# Side-chain edits in a minibinder against a Nematostella Sushi domain

The site on this Sushi domain-containing protein from *Nematostella vectensis* posed a mixed chemical problem. Nonpolar side chains, many of them on loops, lay beside acidic groups and exposed backbone. A binder had to cover the former while leaving the latter solvated or supplying them with polar partners.

Target sequence: MACGVLASASKASPVPYKDVKCKQYPPPAHGQIVCERRDSSKDVHCRVSCNLYYDFEFLAAPDYICSDLDGKWSTQPAALTLPWPNCKIYTRGEPVP

Starting binder, a helical design of 93 residues: NSPSSRRRLRRLLRLLLRRAARTRSRHRAAFLREVAREVRAAGGDSDLAARLSRLAERSRGPNRSLALYLIEAVRAGDSRLARQLVDAYAAGQ

Predicted starting complex, target first:
Amino acid sequence: MACGVLASASKASPVPYKDVKCKQYPPPAHGQIVCERRDSSKDVHCRVSCNLYYDFEFLAAPDYICSDLDGKWSTQPAALTLPWPNCKIYTRGEPVP
Amino acid sequence: NSPSSRRRLRRLLRLLLRRAARTRSRHRAAFLREVAREVRAAGGDSDLAARLSRLAERSRGPNRSLALYLIEAVRAGDSRLARQLVDAYAAGQ
Repeated sequence: MACGVLASASKASPVPYKDVKCKQYPPPAHGQIVCERRDSSKDVHCRVSCNLYYDFEFLAAPDYICSDLDGKWSTQPAALTLPWPNCKIYTRGEPVP
Repeated sequence: NSPSSRRRLRRLLRLLLRRAARTRSRHRAAFLREVAREVRAAGGDSDLAARLSRLAERSRGPNRSLALYLIEAVRAGDSRLARQLVDAYAAGQ
């Protein structure tokens, strides 16, 4: 009964993106978004990444936060661009003009 | 040009160089070193902001974004934000 559940509740729990309550912006093109709850908070924390050989069109936030309370996205650090960037093909080791 | 500004800029310089040495992406490392050169050459926060503005004008993508956000962090004297921005940039591919 309860002991195994308590151990699970004390750490990050995956949240499928389709279950996130905030506006469902498309995941990054050629990338992915992965979300979790880190505690019993009402916030969901999402992180975006690009597929191999791709890079973001602009600086992505390390943490996109969806509040279950008001249904709004925010970033950490604050005031970064919402929503997240798409990914574009990138030449490894070379700047793209 | 205050002593606290010089201290903040020296810390930012060290952070930029350390992240440039550790990032796996050669193009991100090169840009971090370019930002470090501007920090090293700056005579203070206002001069750095002007230098970063010019760097942003000749940059694209995540590079332009980093430069623009760092201007705001520098103007606000916000060392934590500056660190978070550099770390976020260095973590990209």

All structures and outcomes were computed rather than measured, and real binding may differ.

At the start, binder helix 2 met target Asp55 and Tyr90 through His27 and Arg28. Helix 4 laid Pro62, Ser65 and Tyr69 across target Phe56, Phe58, Leu59, Leu80 and Thr81, while helix 5 covered target Leu59, Pro62 and Pro77. Each candidate was made from, and compared with, the best design so far, termed the reference. Edits always refer to the binder.

## 1. G61V and Y89Q

Applied to the starting binder, G61V and Y89Q were predicted to be detrimental to binding and were dropped. Binder Gly61 had grazed target Glu57 and Phe58 from a loop, and binder Tyr89 had rested on target Leu59. The candidate could not be placed reliably. Valine may have restricted the loop, or glutamine may have covered the leucine less well than a ring.

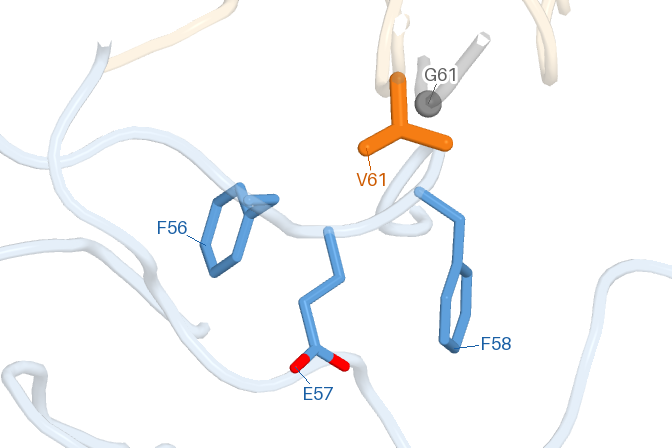
G61V beside target Phe56, Glu57 and Phe58, with the old residue in gray, the new one in orange and the target in blue. These views use one predicted model apiece and draw its polar contacts as dashes; a bond that most other predictions lack is treated as absent in the text.

## 2. S65Y and L66R

With S65Y and L66R, the modelled association deteriorated sharply, and the reference stood. Binder Ser65 had lain against target Leu59 and hydrogen-bonded to its backbone, whereas binder Leu66 had only brushed it. No dependable complex emerged. A tyrosine plausibly could not fit where serine approached the backbone so closely, although the new arginine may also have contributed.

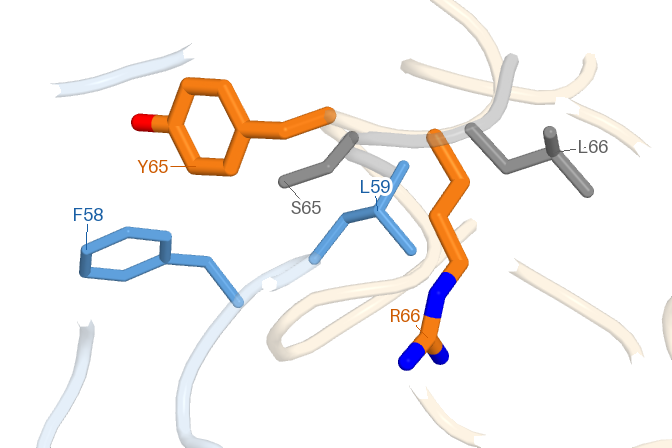
S65Y and L66R, overlaid on the reference pose, with target Phe58 and Leu59.

## 3. R28K and R60Y

The R28K and R60Y variant showed essentially unchanged predicted binding and was not adopted. Binder Lys28 kept the salt bridge that arginine had made with target Asp55, suggesting that either cation could serve. In the binder loop, Arg60 had lacked a consistent partner, and Tyr60 gained only a marginal contact with target Glu94.

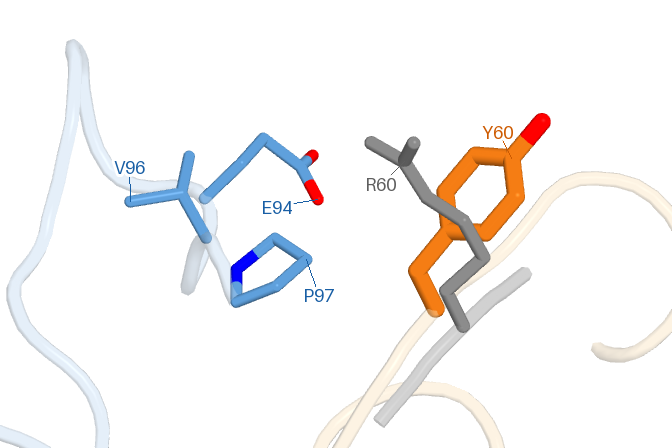
R60Y with target Glu94, Val96 and Pro97.

## 4. Y69K and L81W

Together, Y69K and L81W were predicted to benefit binding, and the candidate became the reference. Binder Tyr69 had covered target Leu59 and Leu80 and hydrogen-bonded to the side chain and backbone of target Thr81; lysine merely skimmed target Leu59 and Thr81. The binder shifted, and its position 81 exchanged contact with target Pro77 for Ala79 and Leu80. The broad indole may have repaid the lost tyrosine contacts on this nonpolar loop, but neither edit was made alone.

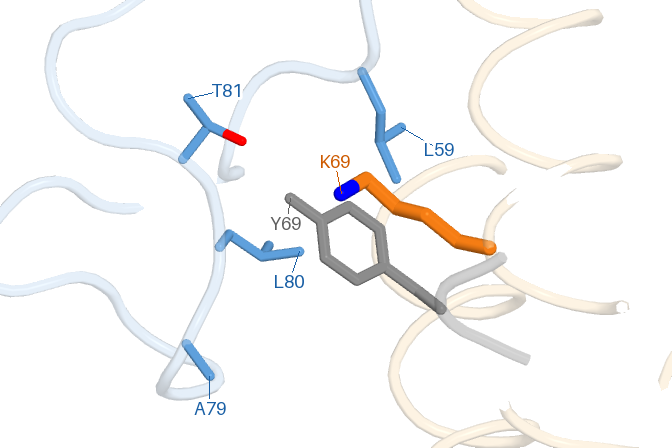
Y69K with target Leu59, Ala79, Leu80 and Thr81.

## 5. Q84K

With Q84K, the computed association weakened greatly, and the edit was discarded. Binder Gln84, on helix 5, had leaned against target Pro77, and the lysine candidate had no well-defined binding mode. A proline offers nothing to compensate a charge, which may explain why the neutral amide was preferred.

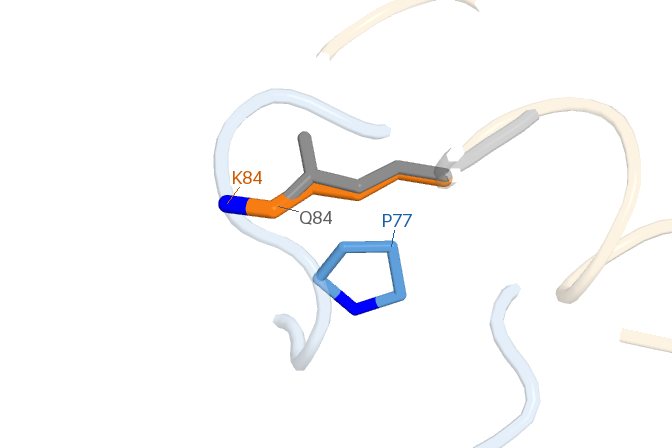
Q84K, overlaid on the reference pose, with target Pro77.

## 6. E34L

The E34L variant showed much poorer predicted binding and was set aside. Binder Glu34, on helix 2, had made no persistent contact with the target, and the candidate's placement was uncertain. The contacts therefore did not explain the loss.

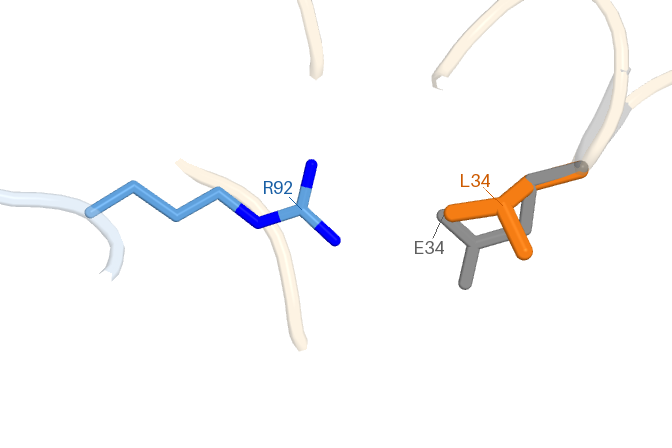
E34L, overlaid on the reference pose, with target Arg92.

## 7. H27K

Applied to the reference, H27K was predicted to be strongly detrimental to binding and was not kept. Binder His27 had lain against target Tyr90, whereas no reliable arrangement was found with lysine. A flexible, charged chain was probably a poor substitute for a flat imidazole beside that aromatic ring.

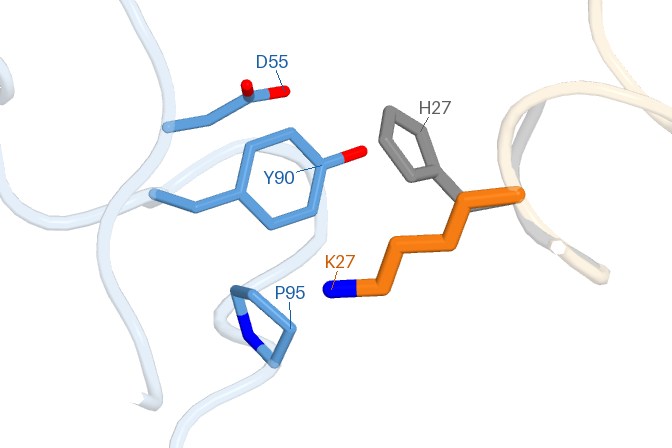
H27K, overlaid on the reference pose, with target Asp55, Tyr90 and Pro95.

## 8. H27Y, R58E and P62Y

With H27Y, R58E and P62Y, the predicted association fell steeply, leaving the reference unchanged. Binder His27 had contacted target Tyr90, binder Pro62 had nestled against target Phe56 and Phe58, and binder Arg58 had no regular partner. The new complex was poorly defined. Either tyrosine might have crowded the interface, but their effects could not be separated from the charge reversal on helix 3.

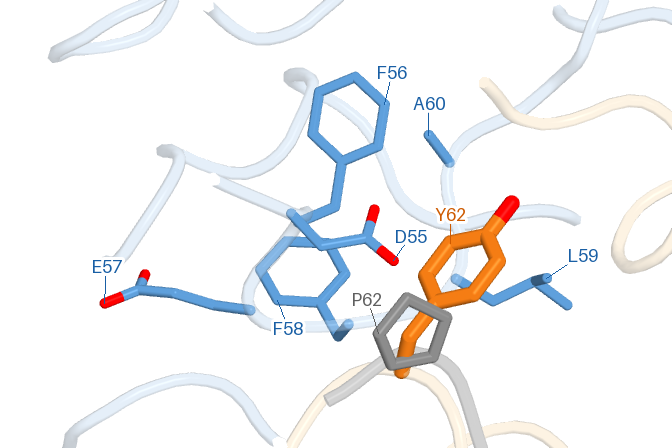
P62Y with the target segment from Asp55 to Ala60.

## 9. F31Q

The F31Q variant showed far poorer computed binding and was rejected. Binder Phe31 had not steadily engaged the target, and the candidate gave no trustworthy pose, so the contacts offered no explanation. One possibility was that the ring supported helix 2 within the binder's own fold.

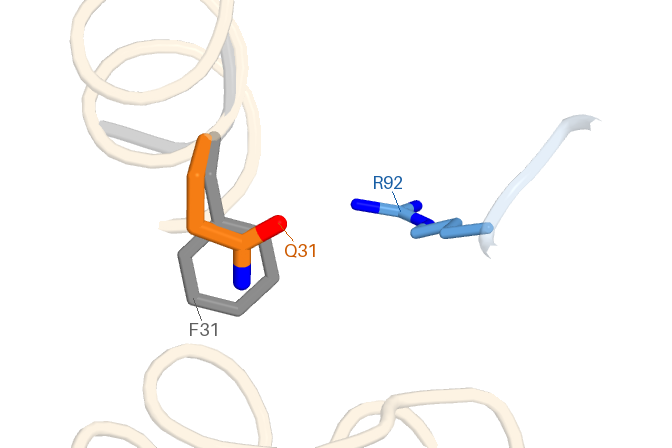
F31Q, overlaid on the reference pose, with target Arg92.

## 10. Y89P

In this binder, Y89P was predicted to harm binding severely and was dropped. Binder Tyr89 had covered target Leu59 from helix 5, and with proline the docking became uncertain. Proline lacks both the aromatic surface and the amide hydrogen used in a helix, so it may have cost packing and local structure together.

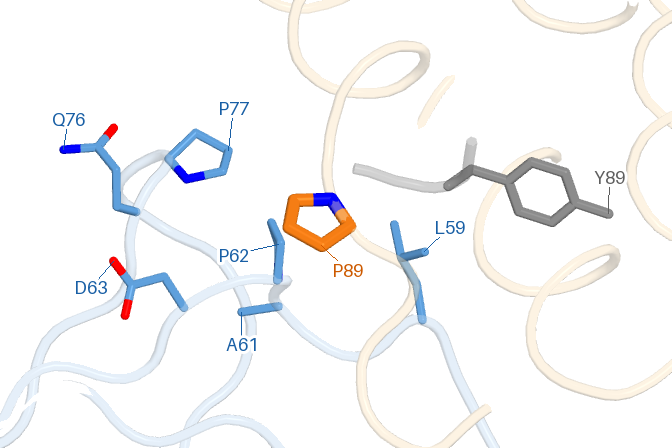
Y89P, overlaid on the reference pose, with target residues including Leu59, Pro62 and Pro77.

## 11. F31I, E34D and Y89F

With F31I, E34D and Y89F, the modelled association deteriorated markedly, and none of the edits was retained. Of these binder positions, only 89 had a steady partner, target Leu59, and the candidate could not be positioned with confidence. Although the edits looked conservative, isoleucine and aspartate may have disturbed helix 2, or the tyrosine hydroxyl may have mattered in a way the contacts did not reveal.

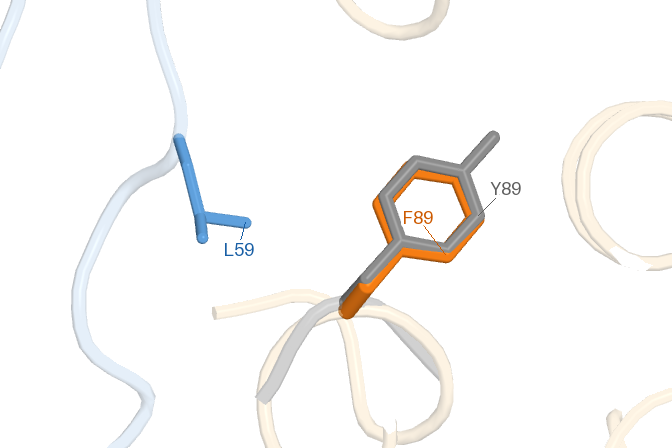
Y89F, overlaid on the reference pose, with target Leu59.

## 12. S65L and A88M

The S65L and A88M variant showed much weaker predicted binding and was discarded. Binder Ser65 had hydrogen-bonded to the backbone of target Leu59, and binder Ala88 had sat against target Pro62. No credible complex remained. Both edits enlarged small interface residues, and the leucine side chain cannot hydrogen-bond, so crowding and a lost polar anchor were both plausible causes.

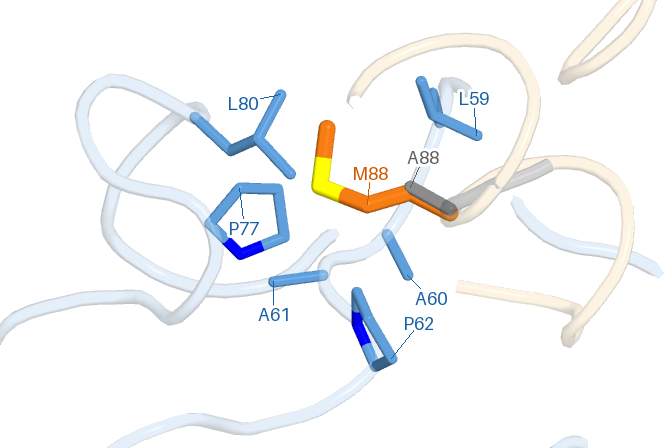
A88M, overlaid on the reference pose, with target residues including Pro62, Pro77 and Leu80.

## 13. R60K and W81L

Applied together, R60K and W81L were predicted to impair binding, and the reference was retained. Binder Arg60 had no lasting target contact, while binder Trp81 had covered target Ala79 and Leu80. The candidate's pose was unreliable. Returning to leucine reduced the nonpolar surface available, but the loss could not be assigned to that edit.

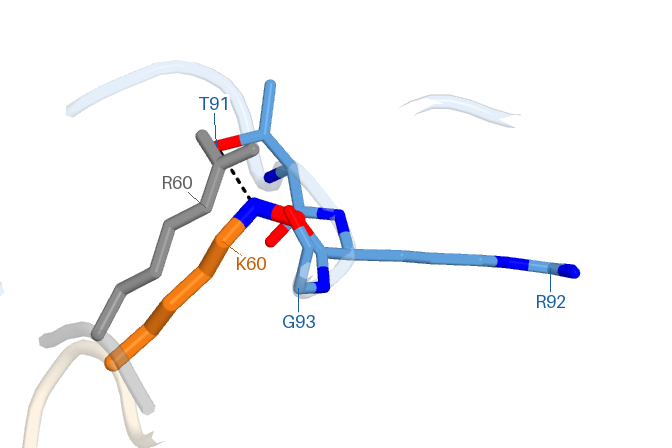
R60K with target Thr91, Arg92 and Gly93.

## 14. R60K

With R60K alone, the computed association deteriorated greatly, and the edit was rejected. Binder Arg60 had no stable partner to lose and lysine preserved its charge, yet the complex became ill-defined, a result the contacts did not account for. This edit alone fared worse than the preceding pair, so that pair was no evidence against W81L.

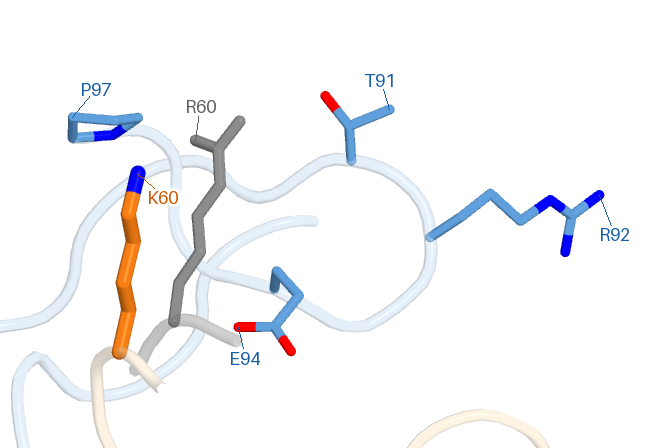
R60K with target Thr91, Arg92, Glu94 and Pro97.

## 15. R26P, R60E and P62G

The R26P, R60E and P62G variant showed far better predicted binding and became the reference. Binder Pro62 had rested on target Phe56 and Phe58, whereas glycine formed a backbone-to-backbone hydrogen bond with target Phe56. Removing the ring freed an amide hydrogen and probably allowed a closer approach to that strand. Binder Glu60 lightly touched target Thr91 and Arg92, where a negative charge may have been more suitable than the original positive one. Binder position 26 had no steady contact before or after. The backbone bond was an attractive explanation, but no edit was isolated.

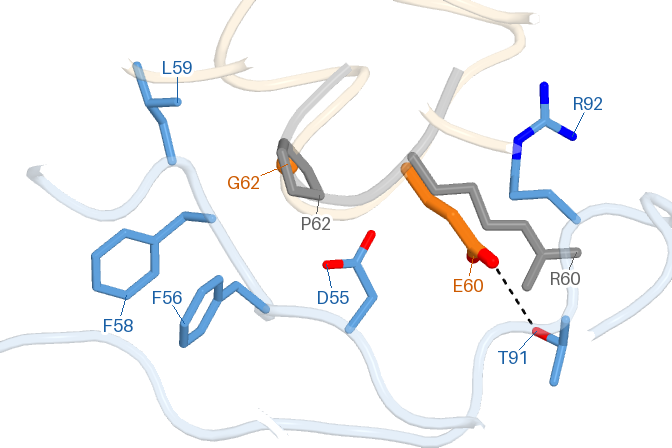
P62G and R60E with target Asp55, Phe56, Phe58, Leu59, Thr91 and Arg92.

## 16. A67L

Applied to the new reference, A67L was predicted to be beneficial for binding and was carried forward. Neither alanine nor leucine at this helix 4 position consistently met the target, so direct contact did not explain the gain. Leucine may instead have improved packing within the binder, steadying the helix that presented Gly62, Ser65 and Lys69.

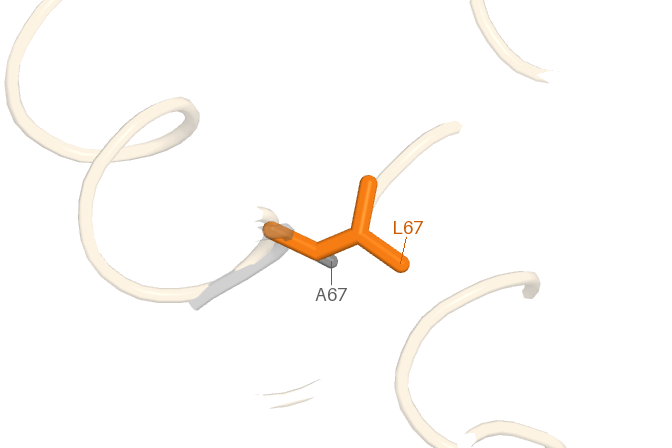
A67L, with no target residue near enough to be drawn.

## 17. S65M, K69F and Q84W

With S65M, K69F and Q84W, the predicted association worsened sharply, and the reference stood. Binder Ser65 had fitted against target Phe58 and Leu59, bonding to the latter's backbone. Binder Lys69 by then lay along target Leu59 and Leu80, and binder Gln84 against target Pro77. The bulkier, more hydrophobic replacements gave no convincing pose, perhaps because they overfilled the interface or removed the serine's hydrogen bond.

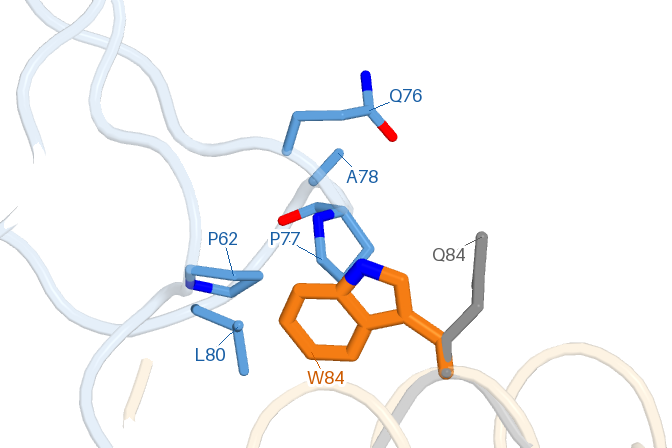
Q84W, overlaid on the reference pose, with target Pro62, Gln76, Pro77, Ala78 and Leu80.

## 18. R28K, G62R and W81L

The R28K, G62R and W81L variant showed much poorer modelled binding and was not adopted. Binder Arg62 gained a salt bridge with target Asp55 and contact with target Phe58, but lost glycine's backbone bond to target Phe56. Binder position 28 gave up its own salt bridge and scarcely reached target Asp55, and binder Leu81 kept target Pro77 but not Leu80. The pose shifted, and the hydrogen bond from binder His27 to target Asp55 disappeared, as did the packing of binder Lys69 on target Leu59. Because Lys28 had held the salt bridge in candidate 3, the new arginine may have displaced it here.

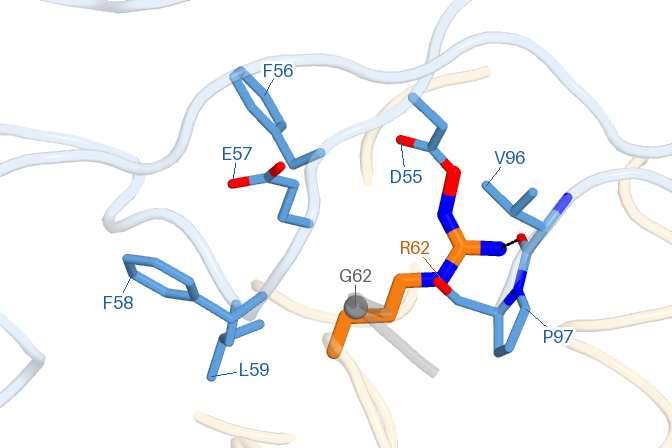
G62R with target residues including Asp55, Phe56, Phe58 and Leu59.

## 19. A88G

On its own, A88G was predicted to be highly detrimental to binding and was discarded. The methyl group of binder Ala88 had abutted target Pro62, and without it no secure pose was found. Glycine probably left a gap there and may also have loosened helix 5.

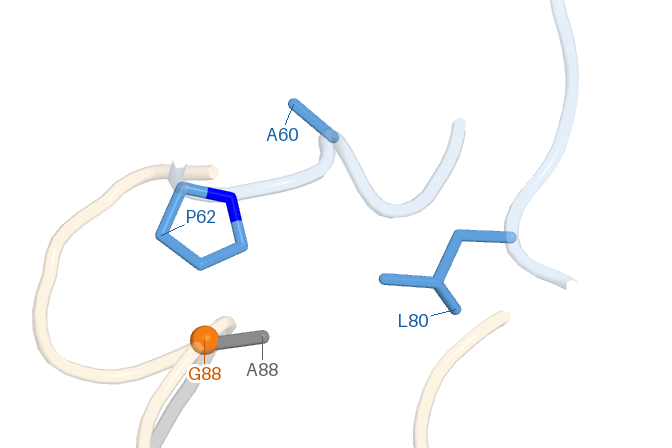
A88G, overlaid on the reference pose, with target Ala60, Pro62 and Leu80.

## Final design

Candidate 16 was the best design overall. It carried R26P, R60E, P62G, A67L, Y69K and L81W, had a confidently modelled interface, and was predicted to bind far better than the starting design.

Final sequence: NSPSSRRRLRRLLRLLLRRAARTRSPHRAAFLREVAREVRAAGGDSDLAARLSRLAERSEGGNRSLLLKLIEAVRAGDSRWARQLVDAYAAGQ

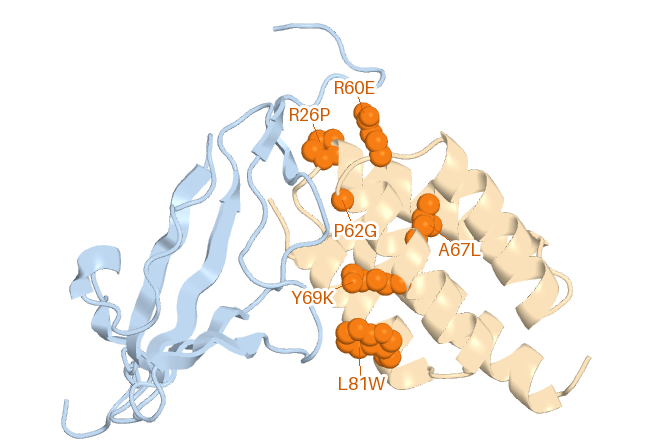
The final complex, with the target in pale blue, the binder in pale orange and the side chains that differ from the start as orange spheres.

## What the predictions favored

At the center of the site, the predictions favored small binder residues able to reach the target backbone: Gly62 at target Phe56, and Ser65 at target Leu59. The binder's terminal Gln93 added a backbone hydrogen bond with target Cys50. Target Asp55 was served by a cation at binder position 28 and a hydrogen bond from binder His27, whose ring also met target Tyr90.

The nonpolar loops appeared to need side chains of matched size. Binder Trp81 spread a large ring over target Pro77 and Leu80, neutral binder Gln84 adjoined target Pro77, and binder Ala88 supplied a methyl group to target Pro62. Binder Tyr89 and the long chain of Lys69 covered target Leu59. Outside the main interface, binder Leu67 was favored on its own, and Pro26 and Glu60 only in combination with Gly62.

The predictions argued against lysine at binder positions 27, 60 and 84, glycine at 88 and proline at 89. Bulky residues at binder positions 62 and 65 also fared poorly, although always alongside other edits. Binder Phe31 and Glu34 were best left intact despite having no steady target contact.